Side-chain changes in a nanobody against a TetR-like domain

The target was a tetracyclin repressor-like C-terminal domain-containing protein from Streptomyces: MLESGDGTTYPEPGTDPRAVITAFLRSLRHGLDNPATASALMALAAQADRDPGAAHALAKISEDRHHALNRLLEPSGTQISADDFAQLVGPVMFRRFLDRRPVTDATIDTVVTHWLTSTRQPDGLPS

The starting binder was a nanobody (VHH): QVQLQESGGGLVQAGGSLRLSCAASGNIFGINSMGWYRQAPGKEREFVAAILSDGYTKYADSVKGRFTISRDNAKNTVYLQMNSLKPEDTAVYYCASWVWPYWGQGTQVTVSS

In silico complex, binder last:
């Protein structure tokens, strides 16, 4: 139907895991480019060592994002473990919040390709 | 395919109240954690309130005690009750998912003095 108010195309379920995961990471990048969203998330992170409620909220957001990605991947039969989820989103989070360099399409493509070649064996090739 | 629809905005006198709604339609993943944001003319979009999947709420300091976020999971709808409105609350209000950065088109709130 309609795109978001800022024109971003959002992820949909699909049978091609590369396309789904790529769209998911592009959507995450877009959301984190909004300073209000990024600031709210980082306020939780800043409080987490001293506030169990903030730590809980961060974990819940991460769990919810992980489960949402796996729901999008259901038509493909792909499932991403919690550890692999962290490896997929980690570079986006690191670039956005720590080294503060752009999250390029090339960065996202690299992350998705590494996951696909290291965790999948669609034709029996050794990994 | 996912749509977020804000409603409930309008013109109100200072001290008045409005209740905003954010209804989600389509096959929504991760709608359980939602937030409200606002953008006044010439300013950056700012965080207003959030409600997470387990009911945890967080508010911007400027709205604490005046605004209340709530959720009706059966209707896939999040509400923002805004009381004691001030002219500084004038803005377009947007809802968004914290899991998926889906944004609605926004609803205008104008508070006259």
């Amino acid at each position: 139907m309609l795109e978001s108010g800022d024109g971003t195309t959002y992820p949909e379920p699909g049978t091609d895991p590369r396309a789904v995961i790529t769209a998911f990471l592009r959507s995450l990048r877009h959301g984190l480019d909004n300073p209000a969203t990024a600031s709210a998330l980082m306020a939780l992170a800043a409080q987490a060592d001293r506030d169990p409620g903030a730590a809980h909220a961060l974990a819940k957001i991460s769990e919810d994002r992980h489960h949402a990605l796996n729901r999008l991947l259901e038509p493909s039969g792909t499932q991403i473990s919690a550890d692999d989820f962290a490896q997929l989103v980690g570079p986006v989070m690191f670039r956005r919040f720590l080294d503060r360099r752009p999250v390029t399409d090339a960065t996202i493509d690299t992350v998705v390709t590494h996951w696909l070649t290291s965790t999948r064996q669609p034709d029996g090739l050794p990994s | 395919q996912v749509q977020l629809q804000e409603s409930g905005g309008g013109l109100v006198q200072a001290g008045g109240s409005l209740r905003l709604s954010c209804a989600a339609s389509g096959n929504i993943f991760g709608i359980n954690s939602m937030g409200w944001y606002r953008q006044a003319p010439g300013k950056e979009r700012e965080f207003v309130a959030a409600i997470l999947s387990d009911g945890y709420t967080k508010y911007a300091d400027s709205v604490k005690g005046r605004f209340t976020i709530s959720r009706d999971n059966a209707k896939n709808t999040v509400y923002l009750q805004m009381n004691s409105l001030k002219p500084e609350d004038t803005a377009v209000y947007y809802c968004a998912s914290w899991v998926w950065p889906y944004w609605g088109q926004g609803t205008q709130v104008t508070v006259s003095s």

The site was mostly helical. The binder's CDR2 lay along target Gly53 to Asp64, while CDR1 reached from Asp64 to Leu72. In CDR3, Trp98, Val99 and Trp100 covered a largely nonpolar target surface that included Leu44, Ile61, Ala68 and Leu72. Numbering is sequential along each chain and follows no antibody scheme.

All structures and binding outcomes were computed, and none was measured. Each variant was made from the best design so far, called the template, and compared with it.

Variant 1 combined p.Val99Ala and p.Tyr102Asn in CDR3 and was predicted to be strongly deleterious. Binder Val99 had rested against target Asp64 and Arg65, and binder Tyr102 against target Tyr10. The variant could not be placed reliably on the target. Both changes removed nonpolar surface, a plausible cost, but their effects could not be separated.

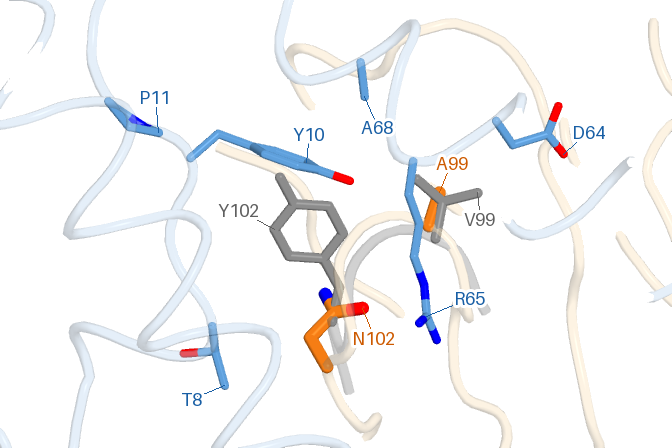
The changes p.Val99Ala and p.Tyr102Asn near target Tyr10, Asp64 and Arg65, with old side chains gray, new ones orange and target residues blue. Each close-up shows one of several predicted models, with close polar atoms joined by dashes; a bond that most other predictions lack is treated as absent in the text.

Variant 2, with p.Leu52Ser in CDR2 and p.Val99Leu, was a far poorer predicted binder. No dependable binding mode emerged. Serine probably could not replace the leucine's hydrophobic contact with target Ala57 and Ile61, and a longer side chain at binder position 99 may have crowded the target helix.

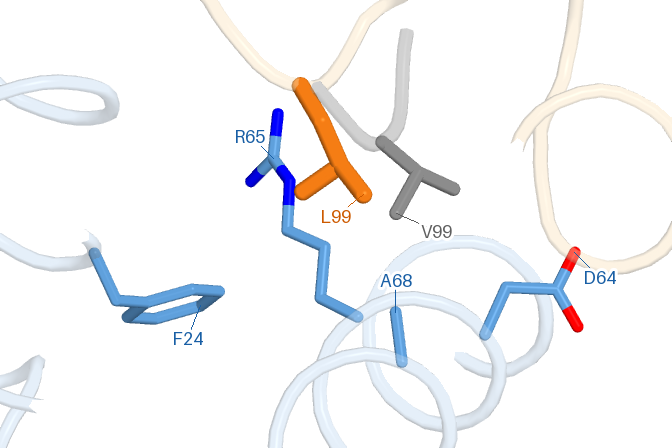
The change p.Val99Leu, overlaid on the template's pose, near target Asp64, Arg65 and Ala68.

Variant 3 carried p.Trp100Ile and p.Pro101Val in CDR3 and was predicted to be neutral, so the template stayed. Binder Ile100 kept contact with target Pro11, Phe24 and Ala68 but lost Leu72. Binder Val101 formed a backbone hydrogen bond to target Ser27, and binder Tyr37 gained a hydrogen bond to target Thr37. These bonds may have offset the lost packing.

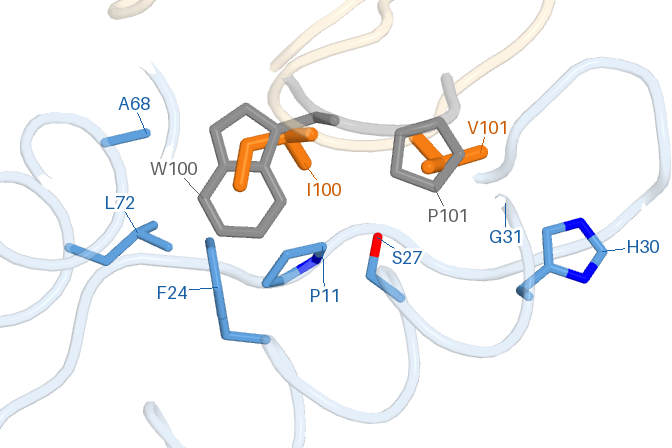
The changes p.Trp100Ile and p.Pro101Val among target Pro11, Phe24, Ser27 and Leu72.

With p.Phe29Ser in CDR1 and p.Leu52Tyr, variant 4 came out far behind in the prediction. It removed a ring that had covered target Ala68, Arg71 and Leu72, and introduced a phenol where leucine had met target Ala57 and Ile61. Its placement was too uncertain to reveal new contacts.

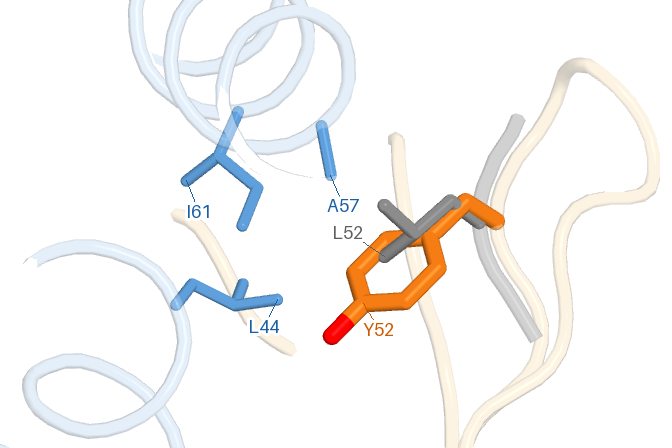
The change p.Leu52Tyr, overlaid on the template's pose, near target Leu44, Ala57 and Ile61.

Variant 5 paired p.Phe29Ser with p.Leu52Phe and was predicted to bind more tightly, becoming the template. Binder Phe52 kept target Ala57 and Ile61 and also reached Leu44, while binder Ser29 only grazed target Arg71. Variants 4 and 5 differed by just the hydroxyl at position 52, which isolated a preference for phenylalanine over tyrosine. This nonpolar patch probably lacked either room or a hydrogen-bond partner for the hydroxyl.

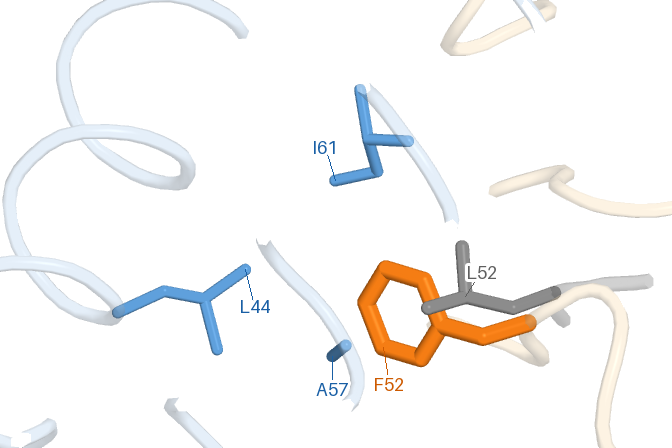
The change p.Leu52Phe beside target Leu44, Ala57 and Ile61.

Variant 6 introduced p.Ser29His and, in CDR2, p.Tyr56Arg, and was predicted to bind much more weakly. Binder His29 hydrogen-bonded to target His67. Binder Arg56 formed a salt bridge with target Asp51 and a hydrogen bond with Gln47, but gave up the tyrosine's packing against target Gly53 and Ala57. The binder shifted, and its Asp54 lost target His56 and Lys60. The new polar bonds apparently did not repay these losses.

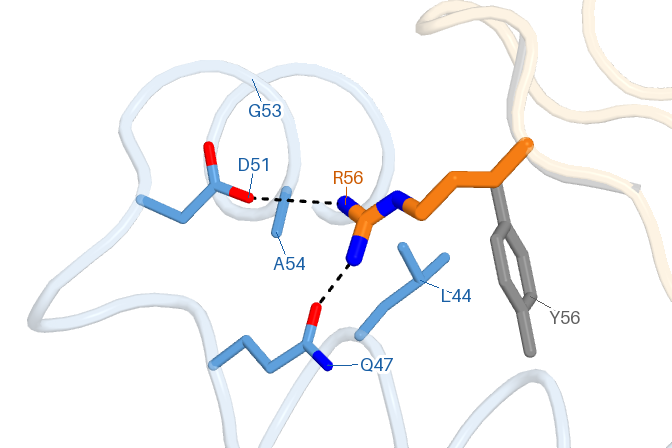
The change p.Tyr56Arg near target Gln47, Asp51 and Gly53, with the template overlaid on the new pose.

Variant 7, carrying p.Tyr56Phe and p.Tyr102Met, came out ahead in the prediction, and both changes were kept. Binder Phe56 lost the hydrogen bond to target Asp51 and lay against target Gly53 and His56, suggesting that the ring mattered more than its hydroxyl. Binder Met102 still met target Tyr10. Elsewhere, binder Phe52 added contact with target Lys60, and binder Trp100 a backbone hydrogen bond to target Ser27. Neither change could be credited alone.

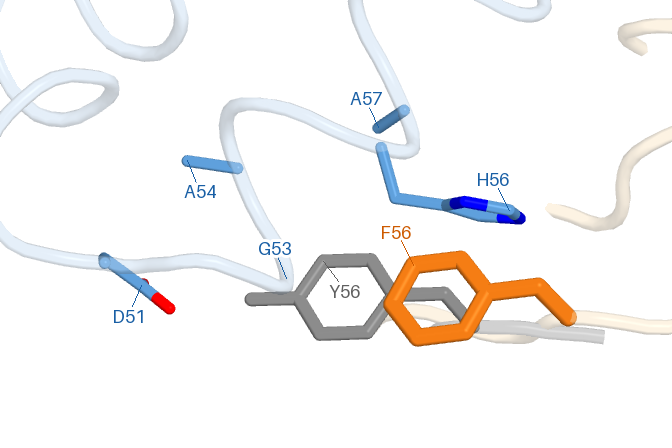
The change p.Tyr56Phe beside target Asp51, Gly53 and His56.

In variant 8, the pair p.Phe52Ala and p.Met102His was predicted to be strongly deleterious. The modelled complex was unreliable, but alanine presumably left a gap over target Ala57, Lys60 and Ile61. The effect of histidine beside target Tyr10 remained unknown.

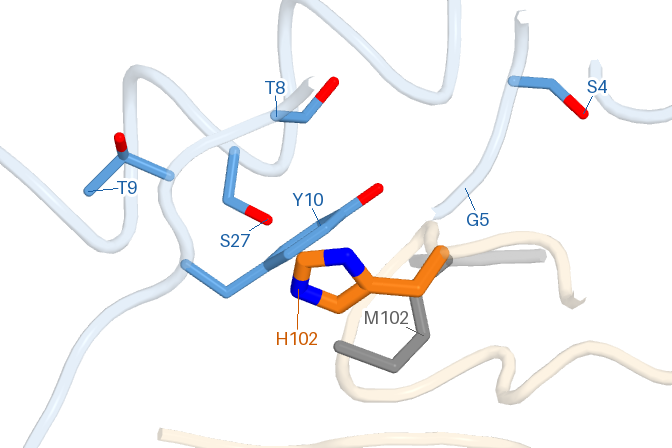
The change p.Met102His, overlaid on the template's pose, near target Thr8, Tyr10 and Ser27.

Variant 9 joined p.Asp54Phe in CDR2 to p.Val99Ser and was a much poorer predicted binder. It found no convincing position on the target. Phenylalanine could not reproduce the aspartate's hydrogen bond to target His56, and serine offered less packing surface to target Asp64 and Arg65, so either could have contributed.

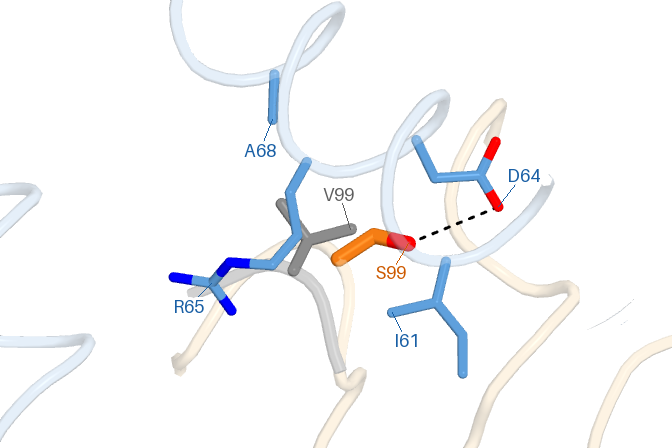
The change p.Val99Ser near target Ile61, Asp64 and Arg65.

Variant 10, with p.Phe56Ala and p.Pro101Lys, fell far behind in the prediction. Its contacts could not be assigned with confidence. Likely costs were the missing ring over target Gly53 and His56, and a flexible, charged side chain where rigid proline had met target Leu28 and Gly31.

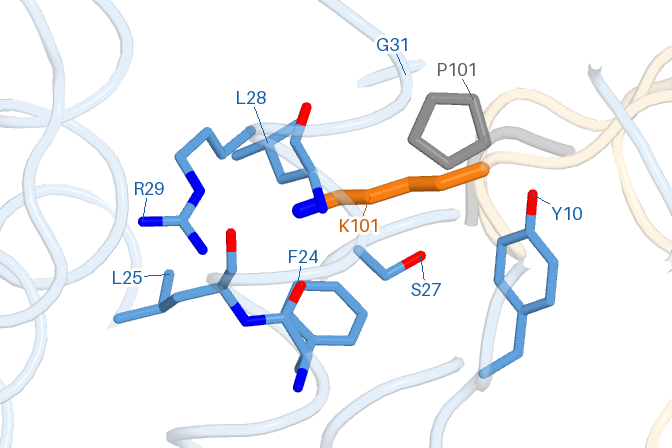
The change p.Pro101Lys, overlaid on the template's pose, near target Tyr10, Leu28 and Gly31.

Variant 11 combined p.Ser29Ile and p.Val99Phe and was predicted to bind more weakly. Binder Ile29 regained the original contacts with target Ala68 and Leu72, while binder Phe99 met target Ile61 and Arg65. The binder moved, however, and its Ser33 lost packing and a backbone hydrogen bond with target Asp64. The bulky ring may have displaced it.

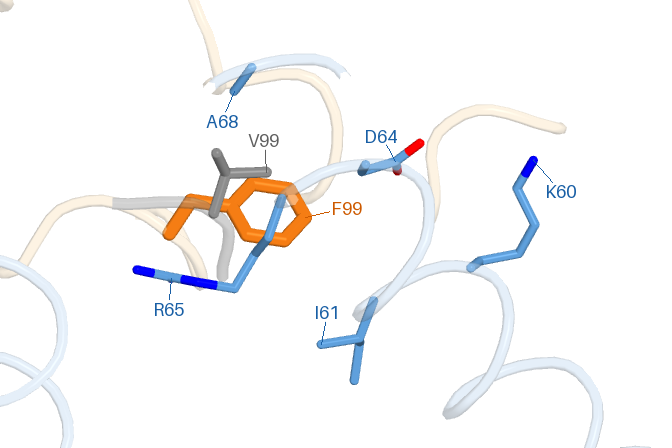
The change p.Val99Phe beside target Ile61, Asp64 and Arg65.

The changes in variant 12, p.Ser33Met in CDR1 and p.Phe52Ile, were together predicted to be highly deleterious. No trustworthy arrangement was found. Methionine lacked the serine hydroxyl that had bonded to target Asp64, and branched isoleucine may have covered target Ala57, Lys60 and Ile61 less well than a flat ring.

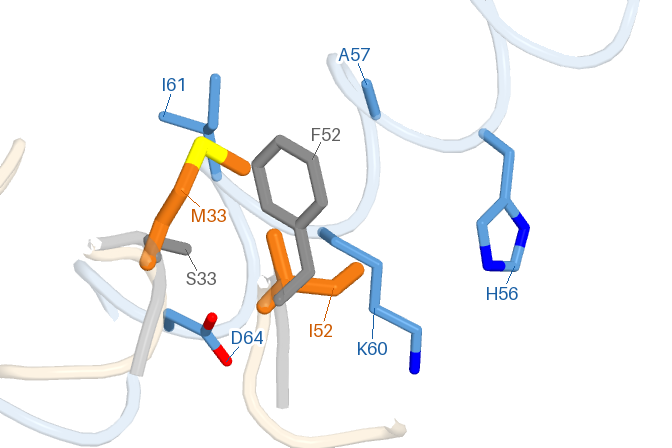
The changes p.Phe52Ile and p.Ser33Met, overlaid on the template's pose, near target Ala57, Ile61 and Asp64.

Variant 13 carried p.Asn27Gln in CDR1, p.Asp54Leu and p.Pro101Ile, and was a far poorer predicted binder. In a shifted pose, binder Gln27 exchanged target Pro13 for a backbone hydrogen bond to Arg71. Binder Ile101 reached target Arg65 but lost the backbone hydrogen bond to Tyr10. Binder Leu54 touched target His56 without bonding to it, and binder Ser33 again lost part of its hold on target Asp64. Weakened polar anchoring was a possible cause.

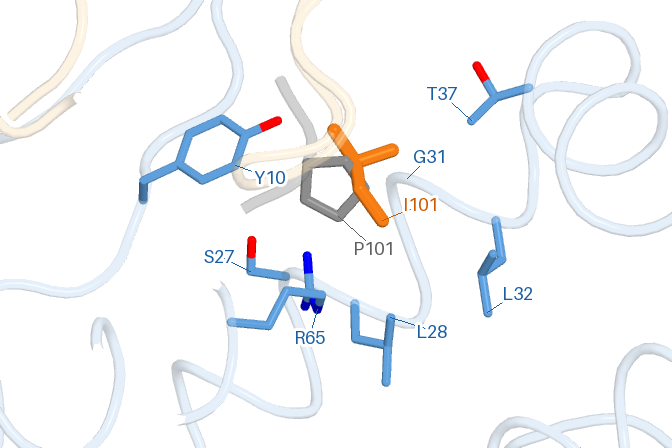
The change p.Pro101Ile among target Leu28, Gly31 and Arg65.

Variant 14, with p.Asn27Met, p.Pro101His and p.Met102Asn, was a better predicted binder and became the template. Binder Met27 made no persistent contact, and neighboring Ile28 took over its place against target Pro13. Binder His101 met target Ser27 as well as Leu28 and Gly31, whereas binder Asn102 only brushed target Tyr10. These contacts did not clearly explain the gain. Asparagine's acceptance here did hint that p.Val99Ala had been the costlier change in variant 1.

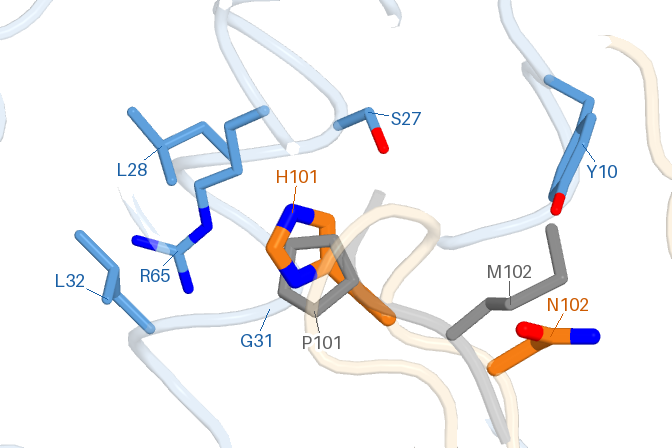
The changes p.Pro101His and p.Met102Asn near target Tyr10, Ser27, Leu28 and Gly31.

Variant 15 introduced p.Ile28Tyr in CDR1 and p.Phe52Glu and was predicted to bind far more weakly. It had no well-defined pose. Burying a carboxylate against target Ala57 and Ile61 was probably costly despite nearby Lys60, and tyrosine may not have fitted against target Pro13 and Leu72.

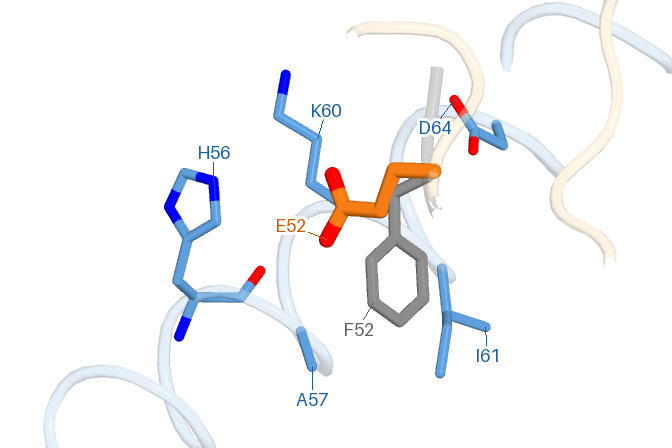
The change p.Phe52Glu, overlaid on the template's pose, near target Ala57, Lys60 and Ile61.

With p.Asn32Ala in CDR1 and p.Phe56Pro, variant 16 came out far behind in the prediction. Binder Ala32 scarcely reached target Asp64, against which the asparagine had packed. Binder Pro56 lost target Gly53 and kept only marginal contact with His56. Both changes thinned the interface, and proline may also have strained CDR2.

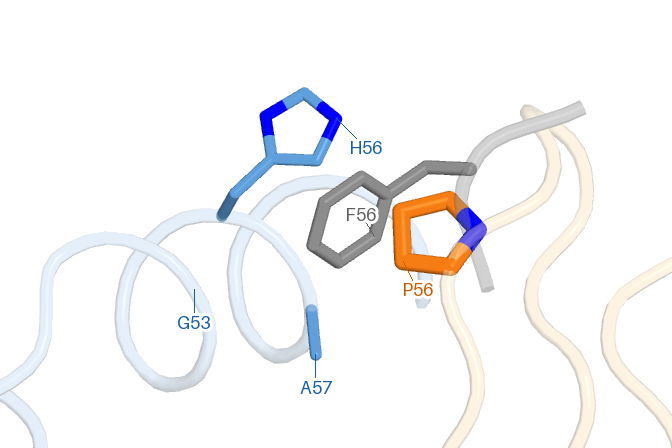
The change p.Phe56Pro beside target Gly53, His56 and Ala57.

Variant 17 combined p.Ser33Phe, p.Lys58Asn in CDR2 and p.Val99Glu, and was predicted to be strongly deleterious. It lost the serine's hydrogen bonds to target Asp64 and the lysine's salt bridge with target Asp51. The binder adopted a different pose, with its Phe33 on target Ile61, its Asn58 on target His56 and Ala57, and its Glu99 just reaching target Thr37. Repulsion between that glutamate and target Asp64 may have helped drive the move.

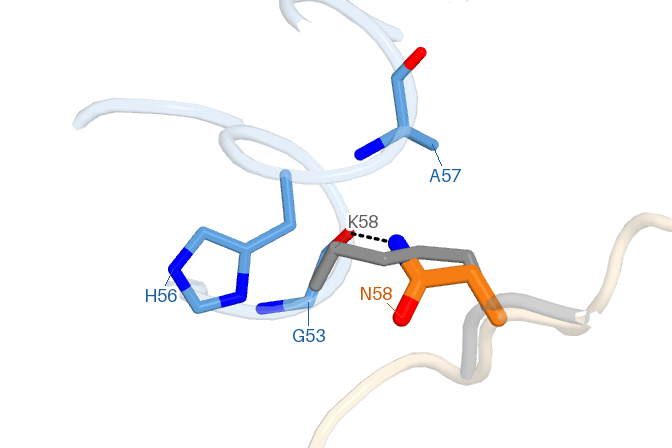
The change p.Lys58Asn near target Gly53, His56 and Ala57, with the template overlaid on the new pose.

The best design overall was variant 14: QVQLQESGGGLVQAGGSLRLSCAASGMISGINSMGWYRQAPGKEREFVAAIFSDGFTKYADSVKGRFTISRDNAKNTVYLQMNSLKPEDTAVYYCASWVWHNWGQGTQVTVSS

It carried p.Asn27Met, p.Phe29Ser, p.Leu52Phe, p.Tyr56Phe, p.Pro101His and p.Tyr102Asn relative to the start. It was a far better predicted binder than the starting nanobody, and its interface was modelled with confidence.

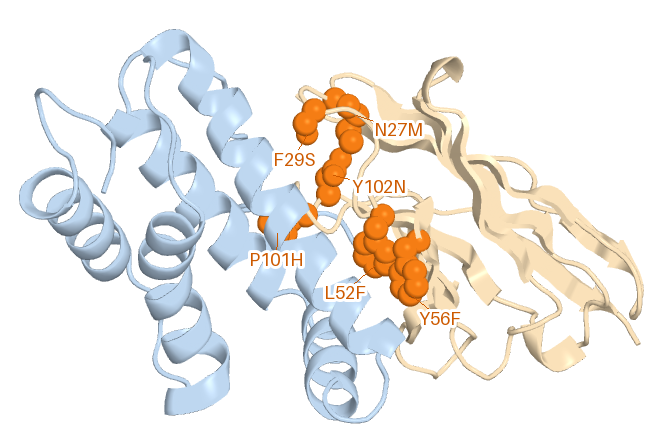
The final complex, with the target pale blue, the binder pale orange and side chains that differ from the start as orange spheres.

For this target, the predictions favored two nonpolar rings in the binder's CDR2: Phe52 over target Ala57, Lys60 and Ile61, and Phe56 against target Gly53 and His56. Around them, the best design kept polar anchors, with binder Ser33 and Ser53 bonded to target Asp64, binder Asp54 to target His56, and binder Lys58 to target Asp51. In CDR3, Trp98, Val99 and Trp100 supplied hydrophobic packing. Binder positions 27, 29 and 100 to 102 accepted some substitutions.

The predictions disfavored variants that put small or polar residues at binder position 52, removed the aromatic ring at 56, enlarged Ser33 or made Asp54 nonpolar. Every variant that replaced the compact Val99 also fell behind. Because changes came in groups, most of these preferences were inferences, but together they favored improving the packing while preserving the pose and the hydrogen bonds to target Asp64.